# Recognition of PilZ by a nanobody

The binding site on PilZ, a pilus assembly protein from Marinobacter, poses a mixed chemical problem. Nonpolar side chains lie among charged groups and exposed backbone, on both strands and loops. A binder has to cover the hydrocarbon while supplying partners for any polar groups it takes away from water.

Target sequence: MKLVHEQLGEFVFSTRDISDGGVFIVLGEQVFEPSIGDCVTVQVQGLPVPAPILDMVVVRRTIDGFGLQFADTAE

Starting nanobody (VHH) sequence: DVQLVESGGGLVQPGGSLRLSCAASESSFSVEAEAWYRQGPGEQRELVAVIILGRVTMYADSVKGRFTISRDNAKNMVYLLMSNLRPEDTAVYYCNRDNKPPWGQGTQVTVSS

Computed backbone of the complex, before any changes:
């Protein structure tokens, strides 16, 4: 999954969990330190057609990753 | 390794409906996109529907408004509800994750009077 943060740059992350409310991303060895409430865009890679670019919000950080919610439900 | 098992295919009259199911042998760790493909005789496999991050759906133009992809997160199941079926929908239908192996054996859908 490609993630773009306007100030921190572009990253490729893997998801760990998908739920009705959001997505948990594995940080791995990458350096990515967003603030809670930061807006990002994500695009799933590898499909035979271009996936839509989705607006998401950082809602949680842990030692091993971070949680995103869809922007239309983060309010 | 994860195995995918498609079910729910069969013979149906034009205008009919079927619901296909996709079961995984174990829980997914990092599945970002789940999809249904189909392959008719002598044809290339084509994308029919995809559900992205468990929420965002996309459809091929040929099935838009007739087919619905959905996901049951608790059961780790993916469905394809097919309505108003036409003879040209006749194919083997495959479910898939992240456009990667493994591919299941597929389920045959035949639309004929």

Every structure and outcome described here is a computational prediction, not a measurement. Numbering runs sequentially along each chain and follows no antibody scheme.

In the starting complex, the binder's CDR1 lies against target Met1, Thr15, Val44 and Leu47. CDR2 covers a largely nonpolar surface running from target Val23 and Val44 to Pro52, Leu54 and Phe70, and forms a salt bridge with Asp72. CDR3 and the framework meet the target loop around Pro48. Each variant is made from the best design so far, called the template, and compared with it.

## p.Ile52Val

Introduced into the template, p.Ile52Val produces no net change in predicted binding. In CDR2, isoleucine touches target Val44, Leu47, Ala51 and Pro52. Valine, a carbon shorter, keeps only Val44. Binder Val56 now reaches target Pro52, and binder Glu32 gains a hydrogen bond to Thr15, which may compensate. The template keeps Ile52.

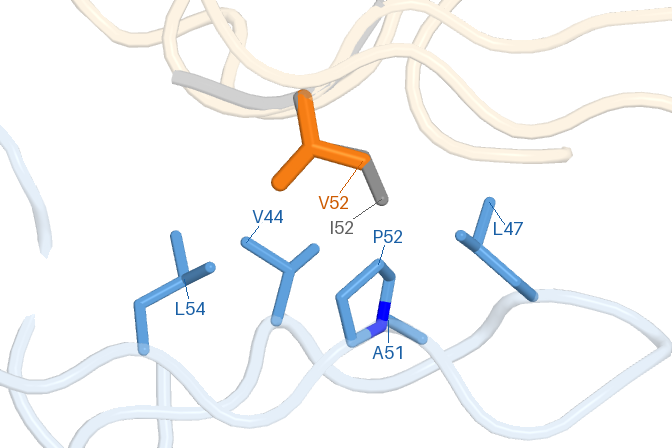
The p.Ile52Val site near target Val44, Leu47, Ala51 and Pro52, with the old side chain gray, the new one orange and target residues blue. Only one of the repeated predictions is pictured each time, with dashes for its possible hydrogen bonds; the discussion ignores those that don't recur across predictions.

## p.Arg55Lys

Carrying p.Arg55Lys, the modelled complex appears as stable as the template. Either CDR2 side chain rests against target Phe70 and forms a salt bridge with Asp72. A flexible chain ending in a positive charge evidently suits this pairing of ring and acid. Arg55 stays.

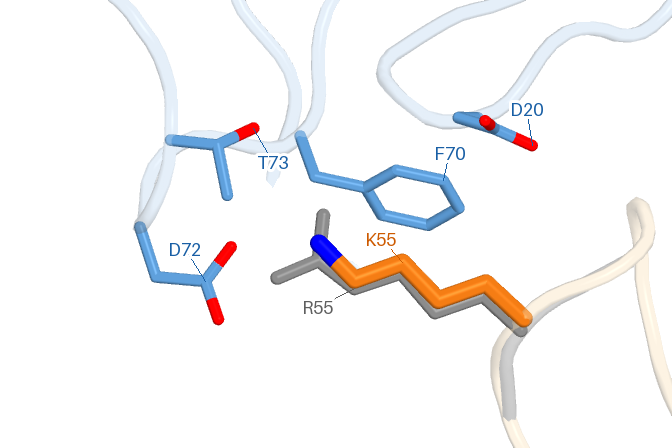
The p.Arg55Lys replacement beside target Phe70 and Asp72.

## p.Ser30Thr

If p.Ser30Thr is tested, it should come out level with the template. In CDR1, serine touches target Thr15, whereas threonine touches Arg16. The added methyl group seems only to trade one neighbor for another, and the replacement is not kept.

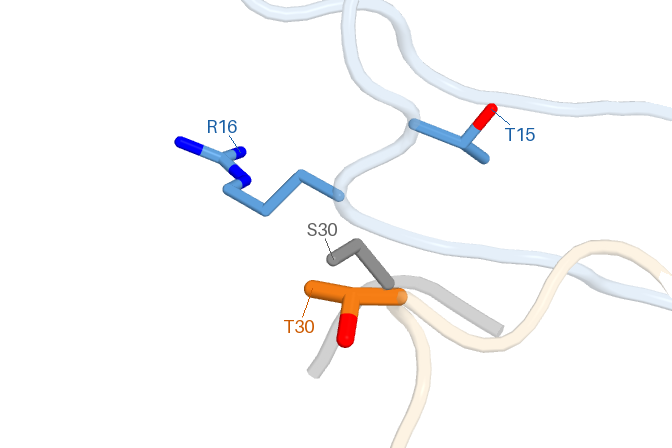
The p.Ser30Thr replacement beside target Thr15 and Arg16.

## p.Arg55His

Relative to the template, p.Arg55His makes the predicted interaction neither stronger nor weaker. Histidine retains the contact with target Phe70 and meets Asp72 through packing and a hydrogen bond in place of the salt bridge. A full positive charge therefore seems dispensable if the acid still has a partner. The template is unchanged.

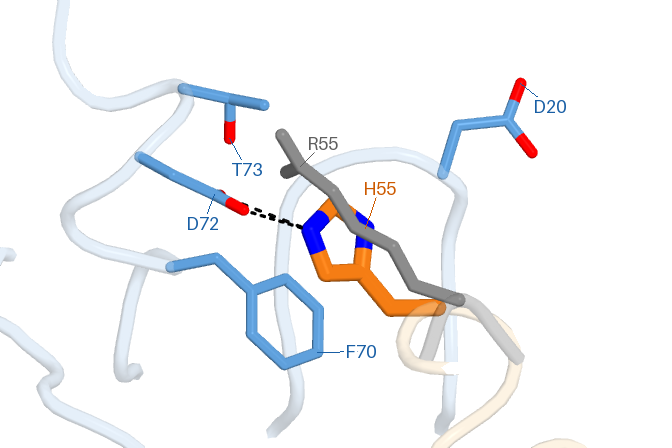
The p.Arg55His replacement beside target Phe70 and Asp72.

## p.Glu32Leu + p.Ala33Tyr

For p.Glu32Leu + p.Ala33Tyr, computed affinity worsens. In CDR1, Glu32 hydrogen-bonds to the backbone of target Met1 and Thr15, which leucine's hydrocarbon side chain cannot do. Tyr33 extends alanine's contact with target Leu47 to Val44 and Gly46, bonding to the Gly46 backbone, but binder Leu53 loses target Val23. Lost hydrogen bonds or crowding could each be responsible. Neither replacement is retained.

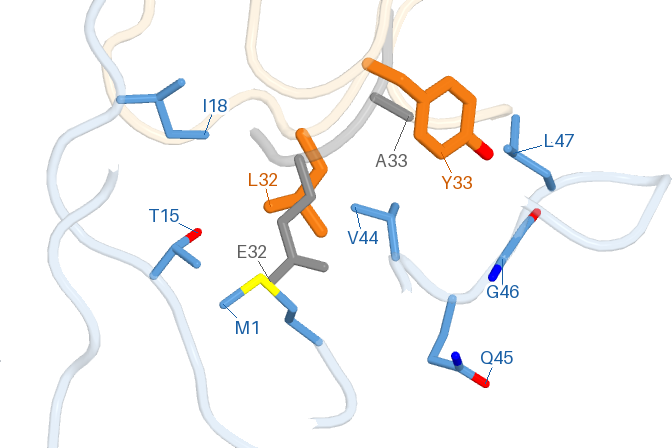
The p.Glu32Leu + p.Ala33Tyr pair among target Met1, Thr15, Val44, Gly46 and Leu47.

## p.Lys100Arg

On the same template, p.Lys100Arg produces no net change in predicted binding. Neither residue at this CDR3 position holds a lasting contact with the target, so exchanging one cation for another presumably goes unnoticed. Lys100 remains.

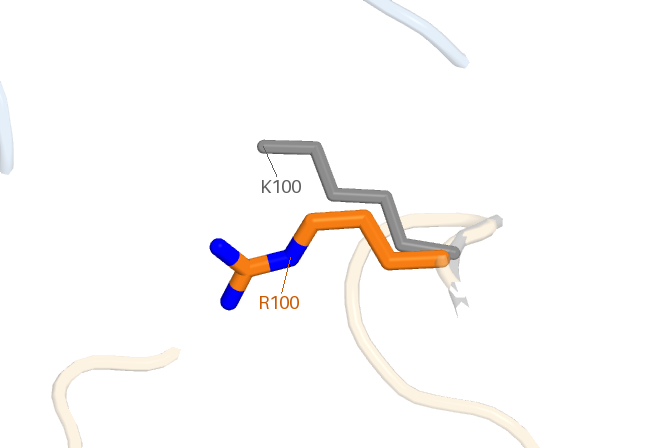
The p.Lys100Arg replacement, with no target residue near enough to draw.

## p.Gly54Ile

With p.Gly54Ile, the modelled complex appears more stable than the template. The CDR2 glycine only grazes target Ile18, while isoleucine lies against Ile18, Ser19 and Asp20. Binder Leu53 also reaches Ile18, and binder Phe29 forms a backbone-to-backbone hydrogen bond with it. Meanwhile, binder Glu32 gains a bond to target Thr15 and loses its bond to the Met1 backbone. The new side chain probably fills vacant space and helps seat both loops. This variant becomes the template.

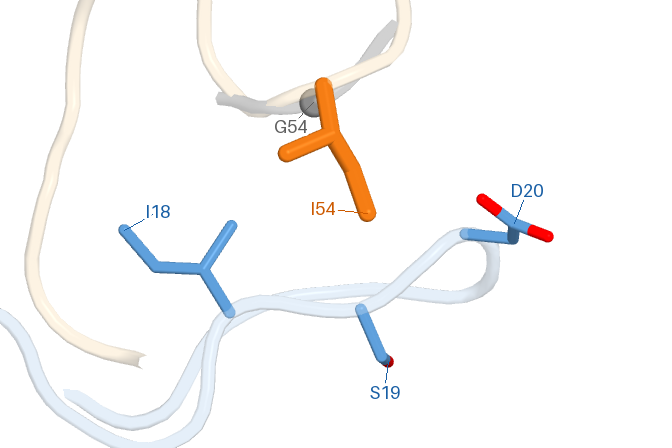
The p.Gly54Ile replacement beside target Ile18, Ser19 and Asp20.

## p.Ser30Gly + p.Val31Ile + p.Glu32Leu

In a test, p.Ser30Gly + p.Val31Ile + p.Glu32Leu should come out behind the template. Binder positions 30 and 31 remain at the fringe of the interface. Leu32 preserves glutamate's packing against target Met1, Thr15 and Val44 but gives up the hydrogen bond to Thr15. The backbone bond from binder Phe29 to target Ile18 also disappears. Leu32 is again suspect, though not isolated, and the variant is set aside.

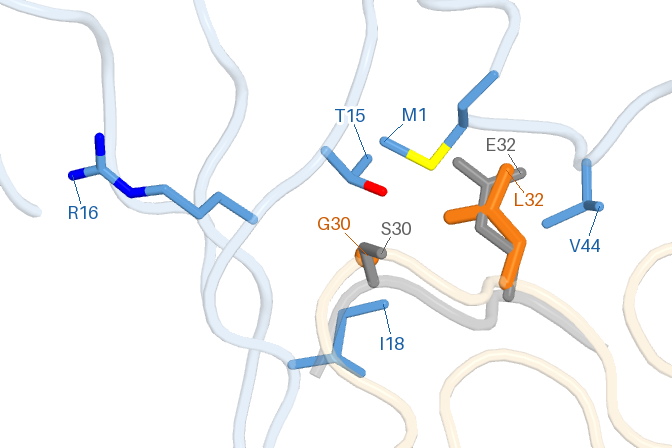
The p.Glu32Leu and p.Ser30Gly replacements near target Met1, Thr15, Ile18 and Val44.

## p.Ile54Gly + p.Asn99Asp

Relative to the template, p.Ile54Gly + p.Asn99Asp makes the predicted interaction weaker. Restoring glycine undoes the contacts gained around target Ile18. In CDR3, Asn99 bonds to the target Gly46 backbone and touches Leu47, while aspartate, lacking the amide hydrogen-bond donor, only touches Pro48. The reversion alone could explain the loss, so the cost of Asp99 is uncertain. The template stands.

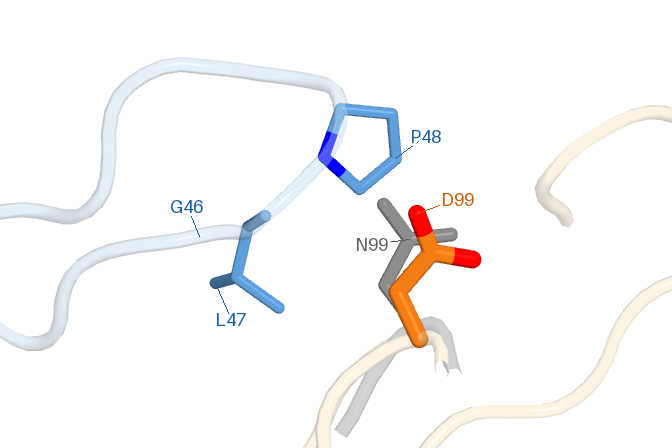
The p.Asn99Asp replacement beside target Gly46, Leu47 and Pro48.

## p.Ser30Gln + p.Val31Thr + p.Ile54His

For p.Ser30Gln + p.Val31Thr + p.Ile54His, computed affinity improves. Where serine barely reaches the target, the longer Gln30 lies along target Arg16 and hydrogen-bonds to its backbone. Thr31, like valine, only brushes target Ile18. His54 keeps the Ile18 contact but relinquishes Ser19 and Asp20. The glutamine bond is a plausible source of the gain, although the contributions cannot be separated. All three replacements enter the template.

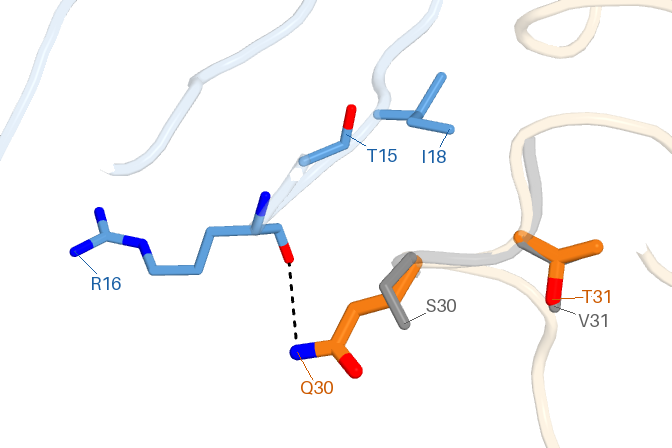
The p.Ser30Gln and p.Val31Thr replacements beside target Thr15, Arg16 and Ile18.

## p.Ile52Val + p.Leu53Phe + p.Val56Ile

Introduced together, p.Ile52Val + p.Leu53Phe + p.Val56Ile produce a large loss in predicted binding. In CDR2, Leu53 sits among target Met1, Val23, Val44 and Phe70, and phenylalanine additionally reaches Ile18, Val42 and Leu54. Ile56 adds target Pro52 to valine's contact with Leu54, while Val52 withdraws from Ala51 and Pro52. CDR1 loses its backbone-to-backbone bond with target Ile18 and its packing against Arg16.

Since Val52 alone is neutral on the starting template, the added bulk may be displacing the binder. Wider contact need not mean better fit. The variant is dropped.

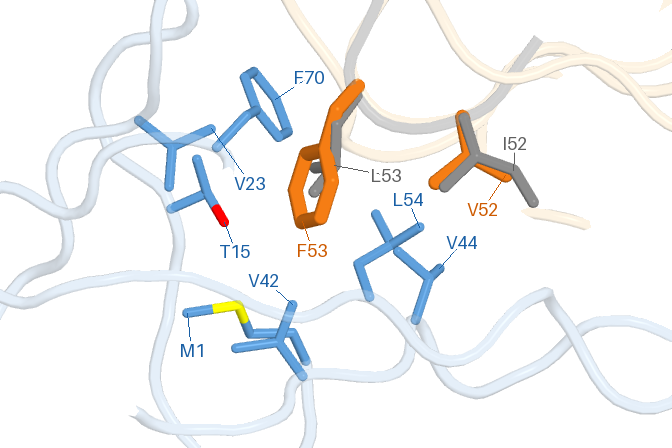
The p.Leu53Phe and p.Ile52Val replacements among target Met1, Val23, Val42, Val44, Leu54 and Phe70.

## p.Phe29Ser + p.Ile52Ser + p.Arg55Tyr

Carrying p.Phe29Ser + p.Ile52Ser + p.Arg55Tyr, the modelled complex appears far less stable than the template. No reliable binding orientation emerges, so the new contacts are unknown. Chemically, the variant removes a ring from CDR1, puts a small polar residue where isoleucine covers target Val44, and eliminates the salt bridge to Asp72. Any of these could contribute, and none is kept.

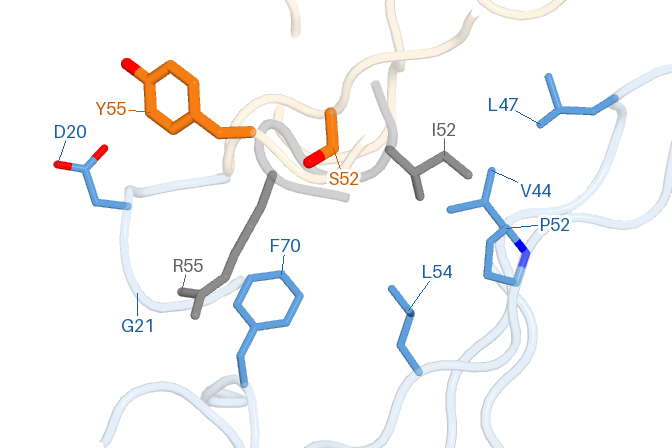
The p.Ile52Ser and p.Arg55Tyr replacements, laid onto the template's pose, near target Val44, Pro52 and Phe70.

## p.Phe29Val + p.Glu32Phe

If tested, p.Phe29Val + p.Glu32Phe should come out far behind the template. Val29 preserves the main-chain bond to target Ile18. Phe32 lies against target Val44 and Gln45, abandoning glutamate's hydrogen bond and packing at Thr15, and the neighboring Gln30 and Ala33 lose target Arg16 and Leu47. The ring at position 32 probably unsettles CDR1, though Val29 may share the cost. The template is retained.

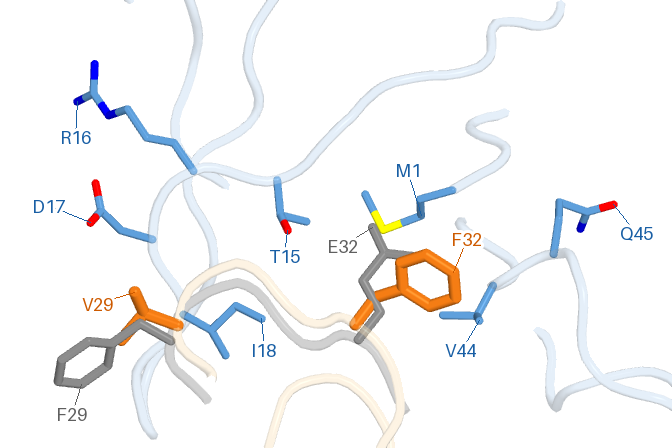
The p.Glu32Phe and p.Phe29Val replacements near target Thr15, Ile18, Val44 and Gln45.

## p.Ala33Leu

Compared with the template, p.Ala33Leu makes the predicted interaction much weaker. Alanine touches only target Leu47, whereas leucine also presses on Val44 and Gly46. Elsewhere in CDR1, Phe29 loses its backbone bond to target Ile18, and Gln30 stops packing against Arg16 and bonds to the Ile18 backbone. A larger side chain seems to wedge the loop out of place, as the earlier Tyr33 may also do. Ala33 stays.

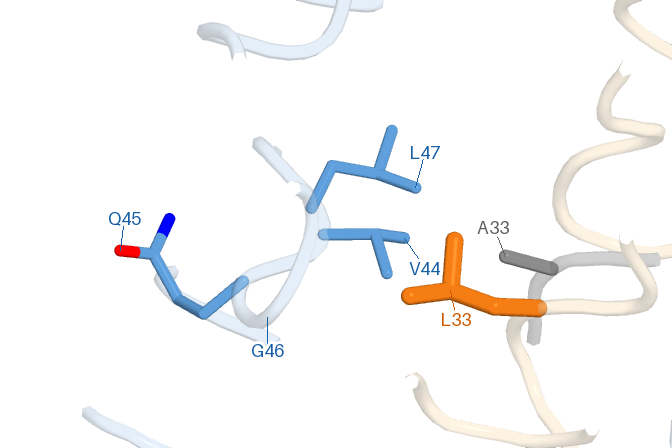
The p.Ala33Leu replacement beside target Val44, Gly46 and Leu47.

## p.Glu32Asp

For p.Glu32Asp, computed affinity worsens. Aspartate retains the charge, the hydrogen bond to target Thr15 and the contact with Val44, but no longer packs against Thr15. The bonds from binder Phe29 and Asn99 to the backbone of target Ile18 and Gly46, respectively, are lost. The shorter acid may have to pull the binder out of position to reach its partner. Glu32 is kept.

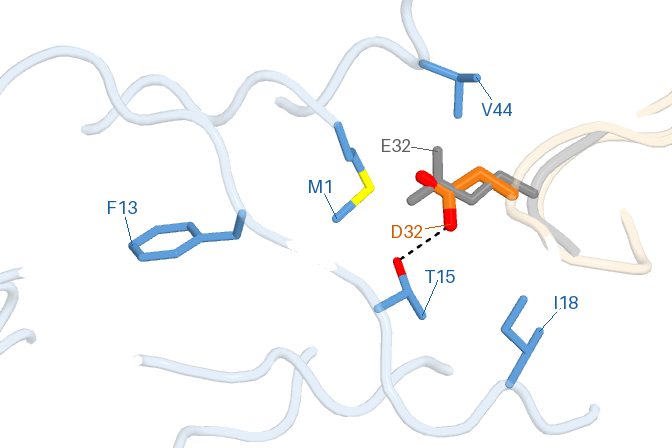
The p.Glu32Asp replacement near target Met1, Thr15 and Val44.

## p.Thr31Asn + p.Ile52Lys + p.Arg55Lys

Placed in the template, p.Thr31Asn + p.Ile52Lys + p.Arg55Lys produce a large loss in predicted binding. The variant has no dependable placement on the target, leaving only inference. Thr31 is peripheral, and Lys55 is tolerated on the starting template. Suspicion therefore falls on Lys52, which would bring a charge into the nonpolar patch of target Val44, Ala51 and Pro52. The template is unchanged.

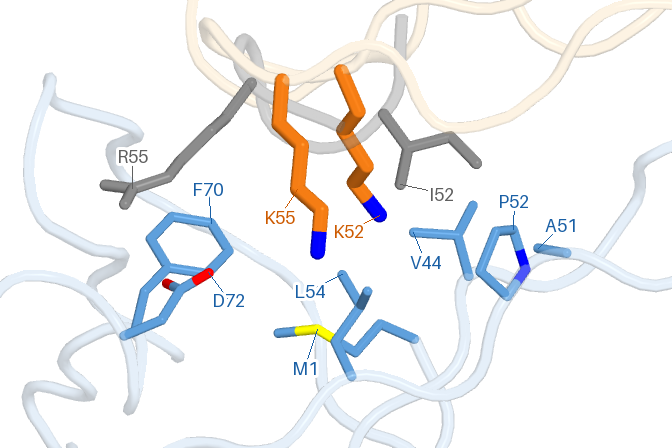
The p.Ile52Lys and p.Arg55Lys replacements, laid onto the template's pose, near target Val44, Pro52, Phe70 and Asp72.

## p.Glu32Tyr + p.His54Ile + p.Val56Tyr

With p.Glu32Tyr + p.His54Ile + p.Val56Tyr, the modelled complex appears much less stable than the template. Tyr32 keeps target Val44 but loses Thr15. Ile54 adds target Ser19 to its Ile18 contact, and Tyr56 adds target Phe70 to its Leu54 contact. The backbone bond between binder Phe29 and target Ile18 breaks. Because Ile54 is favorable in an earlier setting, the tyrosines are the likelier causes. Nothing is carried forward.

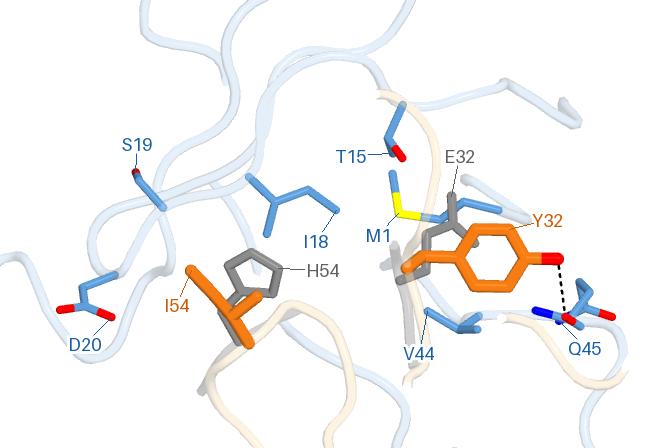
The p.Glu32Tyr and p.His54Ile replacements near target Thr15, Ile18, Ser19 and Val44.

## p.Leu53His + p.His54Glu + p.Arg55Gln

If p.Leu53His + p.His54Glu + p.Arg55Gln is tested, it should come out well behind the template. His53 bonds to target Asp17 and keeps Val23 but leaves Met1, Val44 and Phe70. Glu54 loses target Ile18 and finds no stable partner. Gln55 keeps target Phe70 without engaging Asp72. Several CDR1 contacts go as well. One new hydrogen bond apparently cannot repay the lost nonpolar packing and salt bridge. The variant is discarded.

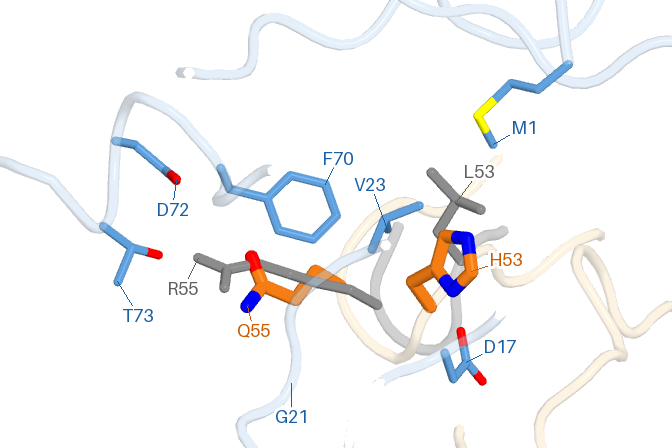
The p.Leu53His and p.Arg55Gln replacements near target Asp17, Val23, Phe70 and Asp72.

## p.Phe29Tyr + p.Met58Ser

Relative to the template, p.Phe29Tyr + p.Met58Ser makes the predicted interaction stronger. Tyr29 keeps the backbone bond to target Ile18 and adds packing against Asp17, where a more polar ring may be better suited. In CDR2, Ser58 retains target Pro52 but gives up methionine's contact with Val49, and binder Ile52 loses target Ala51 and Pro52. These contacts do not fully explain the gain, and neither replacement is isolated. Both are kept.

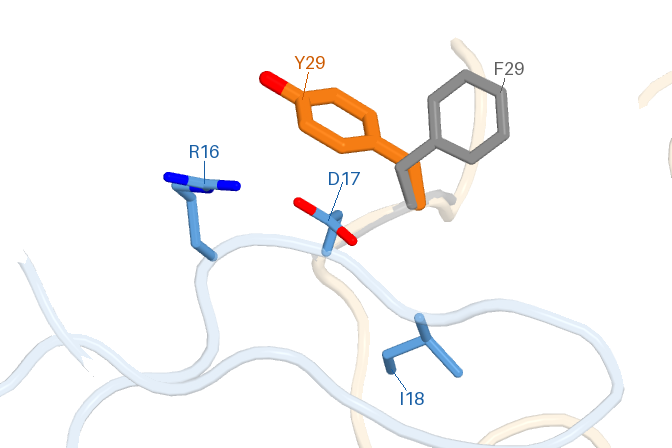
The p.Phe29Tyr replacement beside target Arg16, Asp17 and Ile18.

## The resulting design

This last variant is the best overall. It has a confidently modelled interface and is predicted to bind far better than the starting nanobody, from which it differs by p.Phe29Tyr + p.Ser30Gln + p.Val31Thr + p.Gly54His + p.Met58Ser.

Final sequence: DVQLVESGGGLVQPGGSLRLSCAASESSYQTEAEAWYRQGPGEQRELVAVIILHRVTSYADSVKGRFTISRDNAKNMVYLLMSNLRPEDTAVYYCNRDNKPPWGQGTQVTVSS

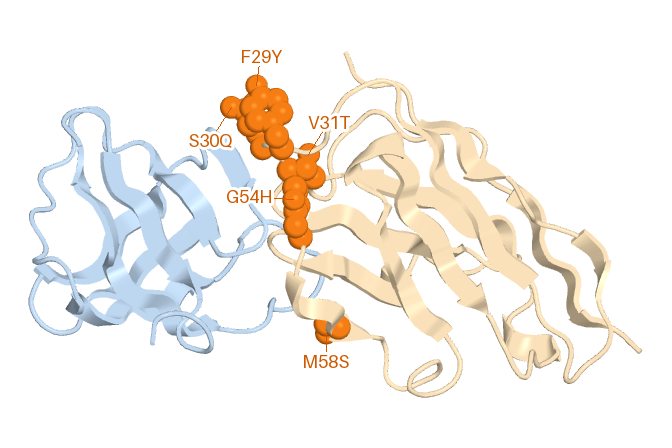
The whole final complex, with the target pale blue, the binder pale orange and side chains that differ from the start shown as orange spheres.

## What PilZ asks of a binder

The predictions favor a nonpolar center of moderate size. Binder Leu53 fits among target Met1, Val23, Val44 and Phe70, with isoleucine or valine at position 52 covering Val44 and Val56 against target Leu54. Binder position 33 is best left as alanine opposite target Leu47. Framework Tyr37 and Leu47 rest on target Pro48, although they are never varied.

Around this center, the predictions favor polar groups with the right reach. Binder Glu32 serves target Thr15 and the Met1 backbone, and Asn99 meets the Gly46 backbone. Position 55 accepts arginine, lysine or histidine, each of which touches target Phe70 and engages Asp72. The predicted gains all involve the target stretch from Arg16 to Asp20, where the favored designs place isoleucine or histidine at binder position 54 against Ile18, Gln30 along Arg16 and Tyr29 beside Asp17.

The predictions argue against enlarging binder Ala33, and against shortening Glu32 or making it nonpolar or aromatic. Extra bulk at binder positions 53 and 56, polar or charged residues at 52 and 53, and an acid at 54 also appear unfavorable, though that evidence comes only from combined replacements. Added contacts offer little when they cost the backbone pairing between binder position 29 and target Ile18.